Antibody variants against a bacterial heme-binding protein

The target is a bacterial heme-binding protein, or possibly one domain of it: MNLELALRMCEASVKQAGREGALISVAVVDAGGHLVAFQRMDGSEIAGPALAPGKAYTAVAHRMSTADLAPLVAPGGELYGLAGDRYVCFGGGIPLRDSGEGRRVVGAVGVSGGTVAQDVACAEAAASLWDGG

The starting binder is an antibody Fv: VH: QVQLVQSGAEVKKPGSSVKVSCKASGYNIAAFSMSWVRQAPGQGLEYLGYIWQNAGTINYNDKFKGRVTITADKSTSTAYMELSSLRSEDTAVYYCARPWTPKDQYGLAVWGQGTMVTVSS VL: DVVMTQSPLSLPVTLGQPASISCRSSQSVLYSSGINYLYWFQQRPGQSPRRLIYKGSNRDSGVPDRFSGSGSGTDFTLKISRVEAEDVGVYYCMQDYGLPETFGQGTKLEIK

Predicted structure:
Amino acid sequence: MNLELALRMCEASVKQAGREGALISVAVVDAGGHLVAFQRMDGSEIAGPALAPGKAYTAVAHRMSTADLAPLVAPGGELYGLAGDRYVCFGGGIPLRDSGEGRRVVGAVGVSGGTVAQDVACAEAAASLWDGG
Amino acid sequence: QVQLVQSGAEVKKPGSSVKVSCKASGYNIAAFSMSWVRQAPGQGLEYLGYIWQNAGTINYNDKFKGRVTITADKSTSTAYMELSSLRSEDTAVYYCARPWTPKDQYGLAVWGQGTMVTVSS
Amino acid sequence: DVVMTQSPLSLPVTLGQPASISCRSSQSVLYSSGINYLYWFQQRPGQSPRRLIYKGSNRDSGVPDRFSGSGSGTDFTLKISRVEAEDVGVYYCMQDYGLPETFGQGTKLEIK
């Protein structure tokens, strides 16, 4: 993960937000969960600067998309109670995986500002620029 | 009726800059993206970038290495594309284009008439 | 960059006969929603490009129904069921999935 690629990932996500009719915040984090790049569209919701990095962090920390994590943390789910204040456990966070054996998580992207489906679509647009490094 | 009317042809020397205008009528240009595309004589189409002013977003094709600047002035309903450090290979017709509806953002549905920019010594 | 490859680059066609233009992308332009971000343009001699097809197979308003787009993922086709004299020009595909947006090389359609 480097800054140039992270910024291009943010740009792809912002472009997809326009197709979705959403105004978003997008964050890209490295393997340690540290923020590498962040963009906020004008007029996007004020929660985005907290939620987008939170979704990215959650995805890298748990090595899974926050959409996949969501049913696990719901009432009746195996990980009920995990979400708390530390993790953002609804769709819009996607881990980035190395092409190598084991498919290591080397970063993540997080998007917030639209519906959950729109946030996922925007995160997928960013993740599509990641091809294993 | 939505129309995009571009500035007239220009002849420039290598190393100079050109700024092409695209005047939009019939809508608020800040509410929709405006894209720029060029076509060298006898060649295909090449995307330069876009601006969507209400969202605060601008994107440039990396090929132009920071030589392109895209702006818009909503008070005059005019978008601009400026290309600096001109070379002979920048000789082309430059087009502005916009989407038809919000569900087609960044779409190239409506095109300007084109502006010929000739770079020669 | 996503590379768009058109075939053929030159297409001589007899009036009234069908024409078919292929466009292949170097990576899938199919989005998870089922949308292909693939577009077709016609440029008549001396004119600005005109969009014919958006998002894989949707005809723009005012485009004759003899034009159709098909395909998904990486392989797309523009078909003209019966070529008319006004169809002379260059046809371009464009992807709008990746950054930057990129065009195919163009297919020059001529009446022979």

The site lies mainly on two helical stretches of the target, E4 to E20 and V120 to L129, which mix charged, small and hydrophobic residues. Target residues carry no prefix, while H: and L: mark the binder's heavy and light chains, each numbered sequentially. All structures and outcomes here come from comparing computed models of the complex, and none is measured. Each mutant is compared with the reference, meaning the best design so far.

Does L:S33→N gain or lose affinity compared with the starting design? It gains predicted affinity and becomes the reference. The starting design has no reliable placement on the target, whereas the mutant docks with L:N33, in CDR-L1, hydrogen bonded to E20. Asparagine reaches farther than serine, which may let its amide meet the carboxylate.

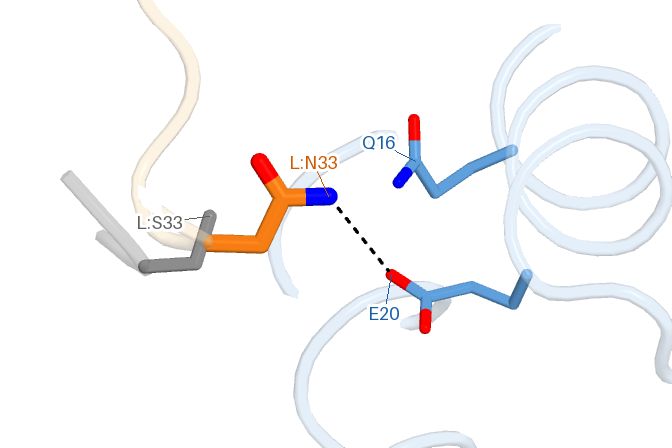
L:S33→N is shown near Q16 and E20, with the old side chain gray, the new one orange and target residues blue. Dashes in these pictures mark polar contacts in a single prediction; the discussion ignores those that don't recur across predictions.

Should L:E101→W bind worse than the reference? Yes, it is expected to bind far worse. L:E101 in CDR-L3 forms a salt bridge with K15, and with tryptophan there the binder has no dependable pose. A bulky neutral ring probably makes a poor substitute for the lysine's charge partner.

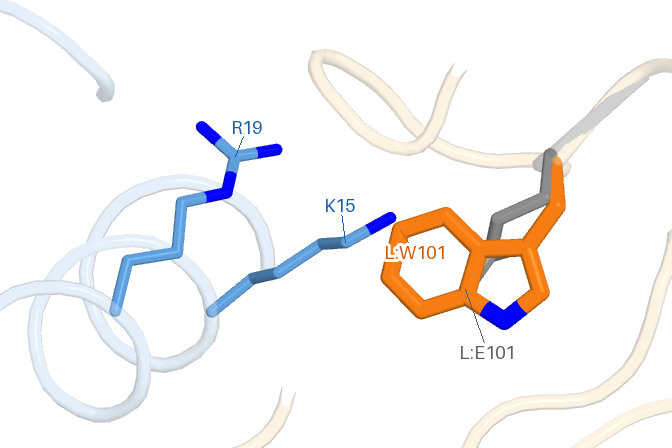
L:E101→W is laid onto the reference pose beside K15 and R19.

Is L:N33→Q predicted to be the better binder? No, it is predicted to be far worse. The reference's hydrogen bond to E20 gives way to an uncertain placement of the whole binder. Glutamine offers the same amide one carbon farther out, so, given that serine also does worse, this position seems to need a particular reach.

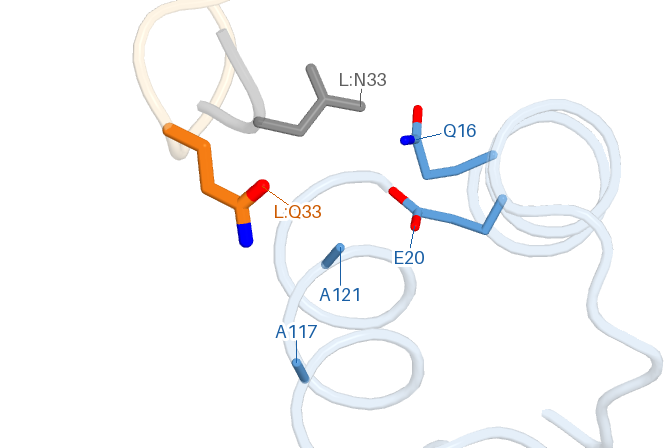
L:N33→Q is shown with Q16, E20, A117 and A121.

Is L:L99→E a weaker or stronger partner for the target? Much weaker, the prediction suggests. L:L99 in CDR-L3 rests against E11 and K15, and the mutant finds no convincing pose. Although glutamate might pair with K15, it removes hydrophobic surface and could be repelled by E11.

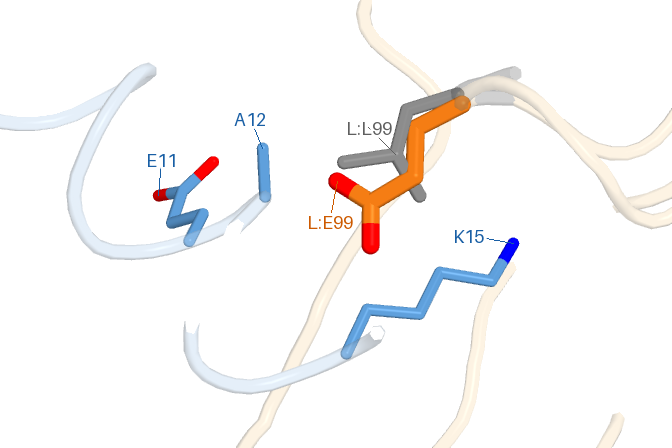
L:L99→E is laid onto the reference pose beside E11, A12 and K15.

Does H:Y106→G sacrifice binding strength? Yes, a great deal of predicted strength is lost. This CDR-H3 tyrosine lies against K15 and G18, and without it the binder cannot be placed reliably. Glycine removes the packing surface and may also loosen the loop.

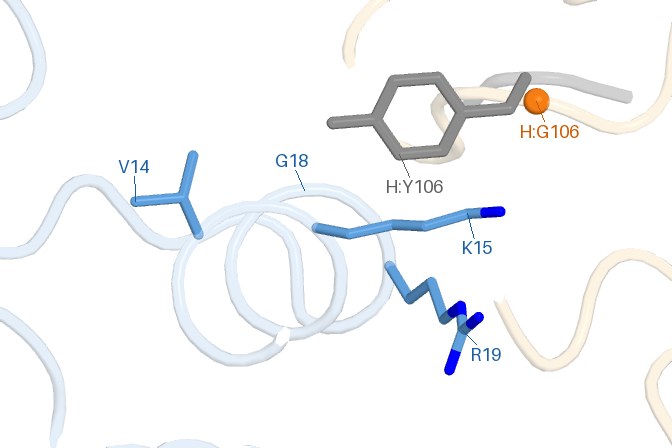
H:Y106→G is laid onto the reference pose near V14, K15, G18 and R19.

Does H:Y106→W gain or lose affinity? It loses heavily in modelled affinity. Tryptophan is aromatic too, yet the packing on K15 and G18 again gives way to an uncertain pose. A ring alone is apparently not enough, and tyrosine's size or hydroxyl may matter.

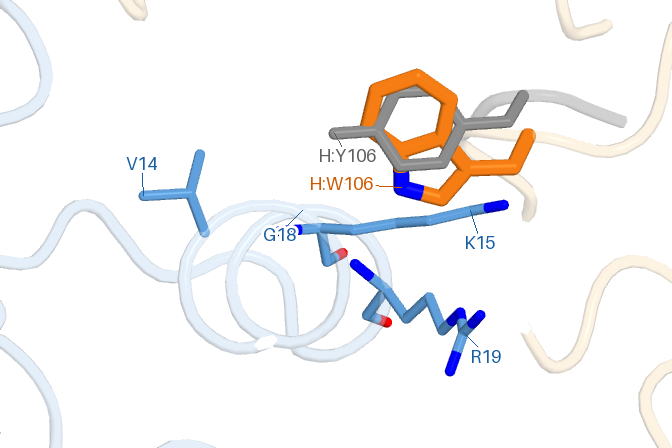
H:Y106→W is laid onto the reference pose near V14, K15, G18 and R19.

Should L:Y31→N bind worse than the reference? No, it is expected to bind far better, and it joins L:N33 in the new reference. In CDR-L1, the tyrosine touches Q16, A121 and A125 and hydrogen bonds to the backbone of both alanines. Asparagine keeps the packing and backbone bond at A121 and adds a hydrogen bond to E124.

Elsewhere, H:D62 gains a salt bridge with R8, H:Y106 bonds to the K15 backbone, and the L:S32 backbone bonds to E124. The L:Y97 backbone bond to R19 and the L:L99 packing on K15 disappear. Such scattered effects suggest that the smaller side chain lets both chains settle differently.

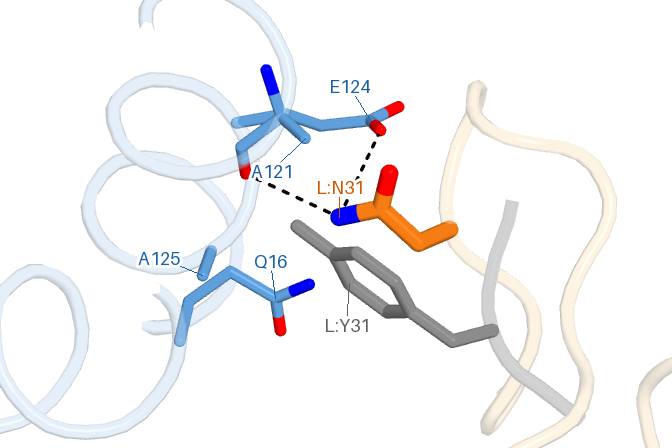
L:Y31→N is shown with Q16, A121, E124 and A125.

Is L:S32→R predicted to be the better binder? No, it is predicted to be far worse. This CDR-L1 serine hydrogen bonds to E124 through both backbone and side chain, whereas arginine lies against V120 and E124 and forms a salt bridge with the latter. However, H:D62 loses its bridge to R8, and the bonds from H:Y106 and L:N31 to the target backbone vanish. Accommodating the long side chain seems to cost more than the new charge pair returns.

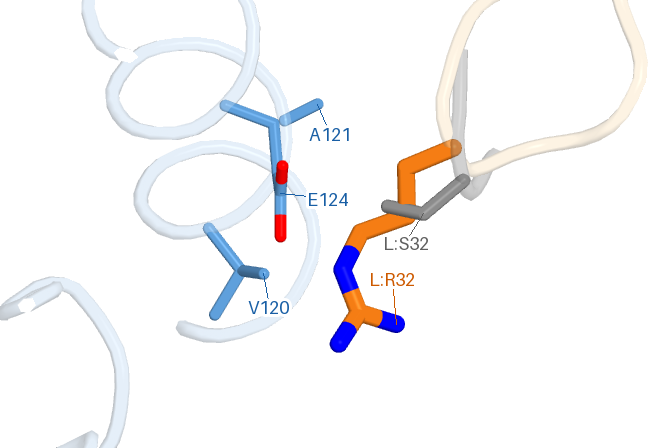
L:S32→R is shown with V120, A121 and E124.

Is H:T57→L a weaker or stronger partner? Stronger, according to the prediction, and the change is carried into the reference. Both residues contact V14 from CDR-H2, but leucine plausibly offers valine a better hydrophobic match. The L:D96 backbone also gains a hydrogen bond to K15 and L:L99 reaches L129, while H:Y106 stops packing against G18.

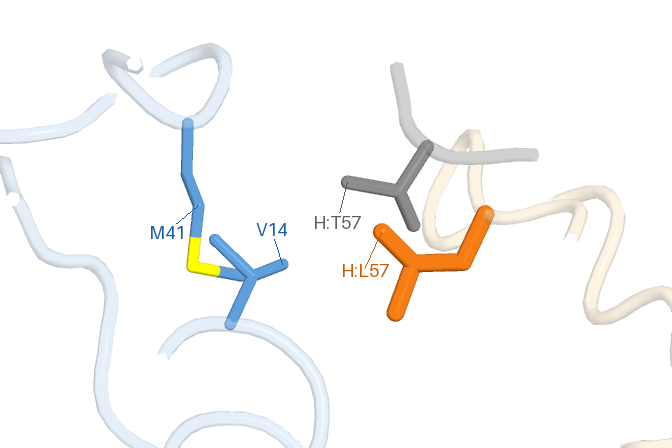
H:T57→L is shown with V14 and M41.

Does H:Y106→S sacrifice binding strength? Yes, predicted strength falls. Tyrosine now bonds to the K15 backbone and lies against K15 and R19, and serine retains only the R19 contact. H:Y50 and H:N59 gain contacts with E11, and H:Q105 forms a backbone bond with G18. These apparently fail to offset the missing ring and the light chain's lost contacts with S128 and K15.

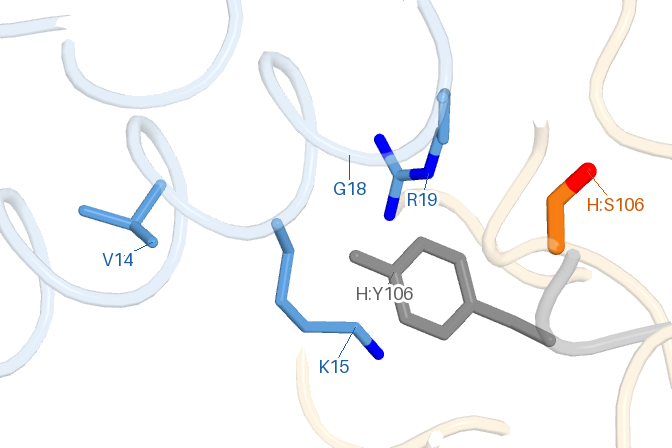
H:Y106→S is shown with V14, K15, G18 and R19.

Does H:W52→N gain or lose affinity? It loses predicted affinity. The CDR-H2 tryptophan covers G18, while asparagine makes no lasting contact. H:L57 picks up K15, but H:Y106 loses its bond to the K15 backbone and its packing on R19. Glycine leaves an open patch on a helix, which a broad ring probably fills better than a short amide.

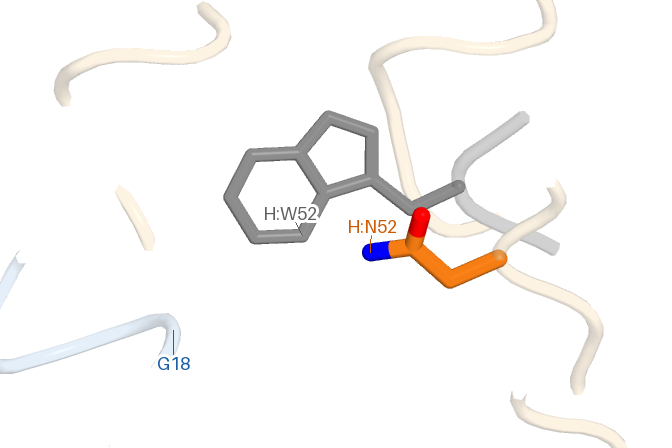
H:W52→N is shown with G18.

Should L:S32→D bind worse than the reference? Yes, it is expected to bind far worse. Serine's backbone bonds to E124, whereas the aspartate mutant has no trustworthy pose. Repulsion from E124 is plausible, but since arginine also fares badly, the broader preference seems to be for a small, neutral residue.

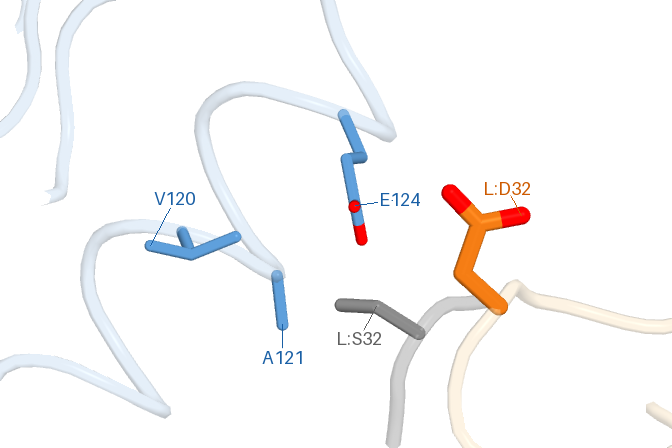
L:S32→D is shown with V120, A121 and E124.

Is H:L57→Y predicted to be the better binder? No, it is predicted to be worse. Tyrosine keeps the V14 contact, adds packing on E11 and hydrogen bonds to Q39. Meanwhile H:Y50 leaves K15, and L:Q27 loses its bond to the S128 backbone. The larger ring may win local contacts by shifting the rest of the interface.

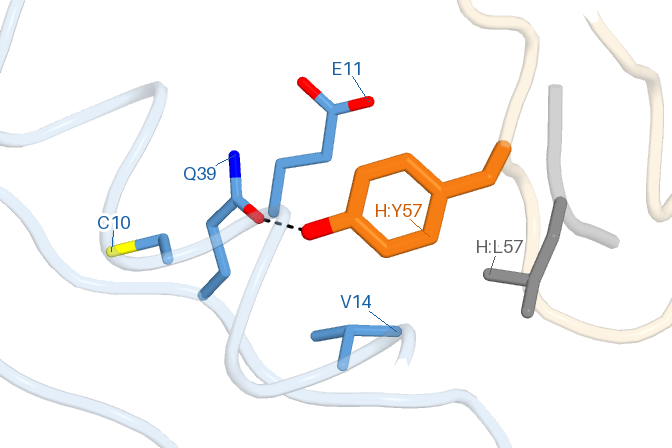
H:L57→Y is shown with C10, E11, V14 and Q39.

Is L:Y97→L a weaker or stronger partner? Much weaker, as modelled. This CDR-L3 tyrosine lies on A125 and S128 and bonds to the A125 backbone, while leucine only bonds to R19 through its own backbone. L:D96 trades its backbone bond to K15 for a salt bridge, and L:Q27 and L:L99 lose S128 and L129, respectively. Tyrosine thus appears to hold the light chain against this helix.

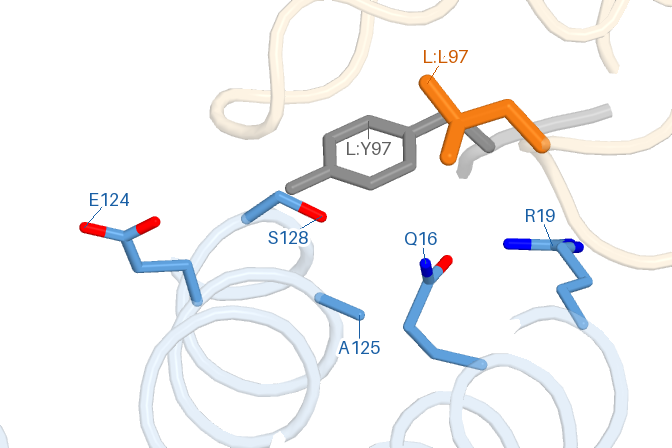
L:Y97→L is shown with Q16, R19, E124, A125 and S128.

Does H:Y106→I sacrifice binding strength? Yes, computed strength drops sharply. Isoleucine keeps none of tyrosine's contacts with K15 and R19, and L:Q27 and L:L99 again lose S128 and L129. Together, the substitutions here suggest that tyrosine's combination of shape and hydrogen bonding matters. Serine's milder loss may reflect the contacts it gains elsewhere.

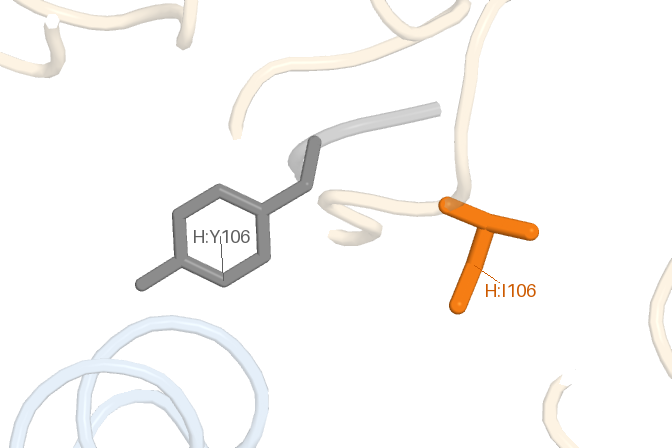
H:Y106→I is shown with the old binder laid onto the new pose and no target residue close enough to draw.

Does L:G98→F gain or lose affinity? It loses a great deal of predicted affinity. The CDR-L3 glycine only grazes S128 and L129, whereas phenylalanine presses against S128. H:Q105 gains packing on G18 and L:L99 on K15, but the L:Q27 bond to S128 and the L:L99 contact with L129 are lost. Glycine may be what lets the loop approach the helix closely.

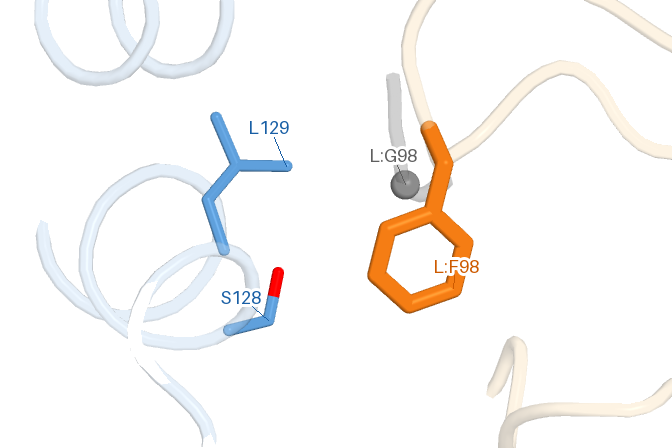
L:G98→F is shown with S128 and L129.

The best design overall carries L:S33→N/L:Y31→N/H:T57→L, has a confidently modelled interface and is predicted to bind far better than the start: VH: QVQLVQSGAEVKKPGSSVKVSCKASGYNIAAFSMSWVRQAPGQGLEYLGYIWQNAGLINYNDKFKGRVTITADKSTSTAYMELSSLRSEDTAVYYCARPWTPKDQYGLAVWGQGTMVTVSS VL: DVVMTQSPLSLPVTLGQPASISCRSSQSVLNSNGINYLYWFQQRPGQSPRRLIYKGSNRDSGVPDRFSGSGSGTDFTLKISRVEAEDVGVYYCMQDYGLPETFGQGTKLEIK

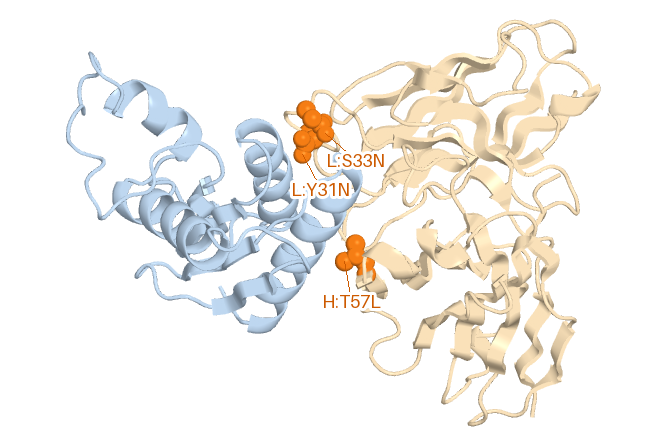
The final complex is shown with the target pale blue, the binder pale orange and side chains that differ from the start as orange spheres.

On the E4 to E20 stretch, the predictions favor packing combined with well-placed polar partners. That means a medium-sized hydrophobic residue at H:57 against V14, a broad ring at H:52 over G18, tyrosine at H:106 against K15 and R19, an acid at L:101 for K15 and asparagine at L:33 for E20. Leucine at L:99 spans both helices, touching E11, A12 and L129. The final model also pairs H:Y50 with K15, H:N59 with E11, L:Y37 with Q16 and R19, L:D96 with K15 and R19, and framework H:D62 with R8 despite the nearby like charge of E4, though no mutant tests these positions.

On the V120 to L129 stretch, the predictions favor compact, neutral hydrogen bonders at L:31 and L:32 facing A121 and E124, tyrosine at L:97 over A125 and S128, and glycine at L:98. They disfavor charge at L:32, an acid at L:99, extra length at L:33, large rings at H:57, L:98 or L:101, and every tested replacement of H:Y106. A new local contact is best judged by what happens across both helices, since several mutants gain one and still fare worse.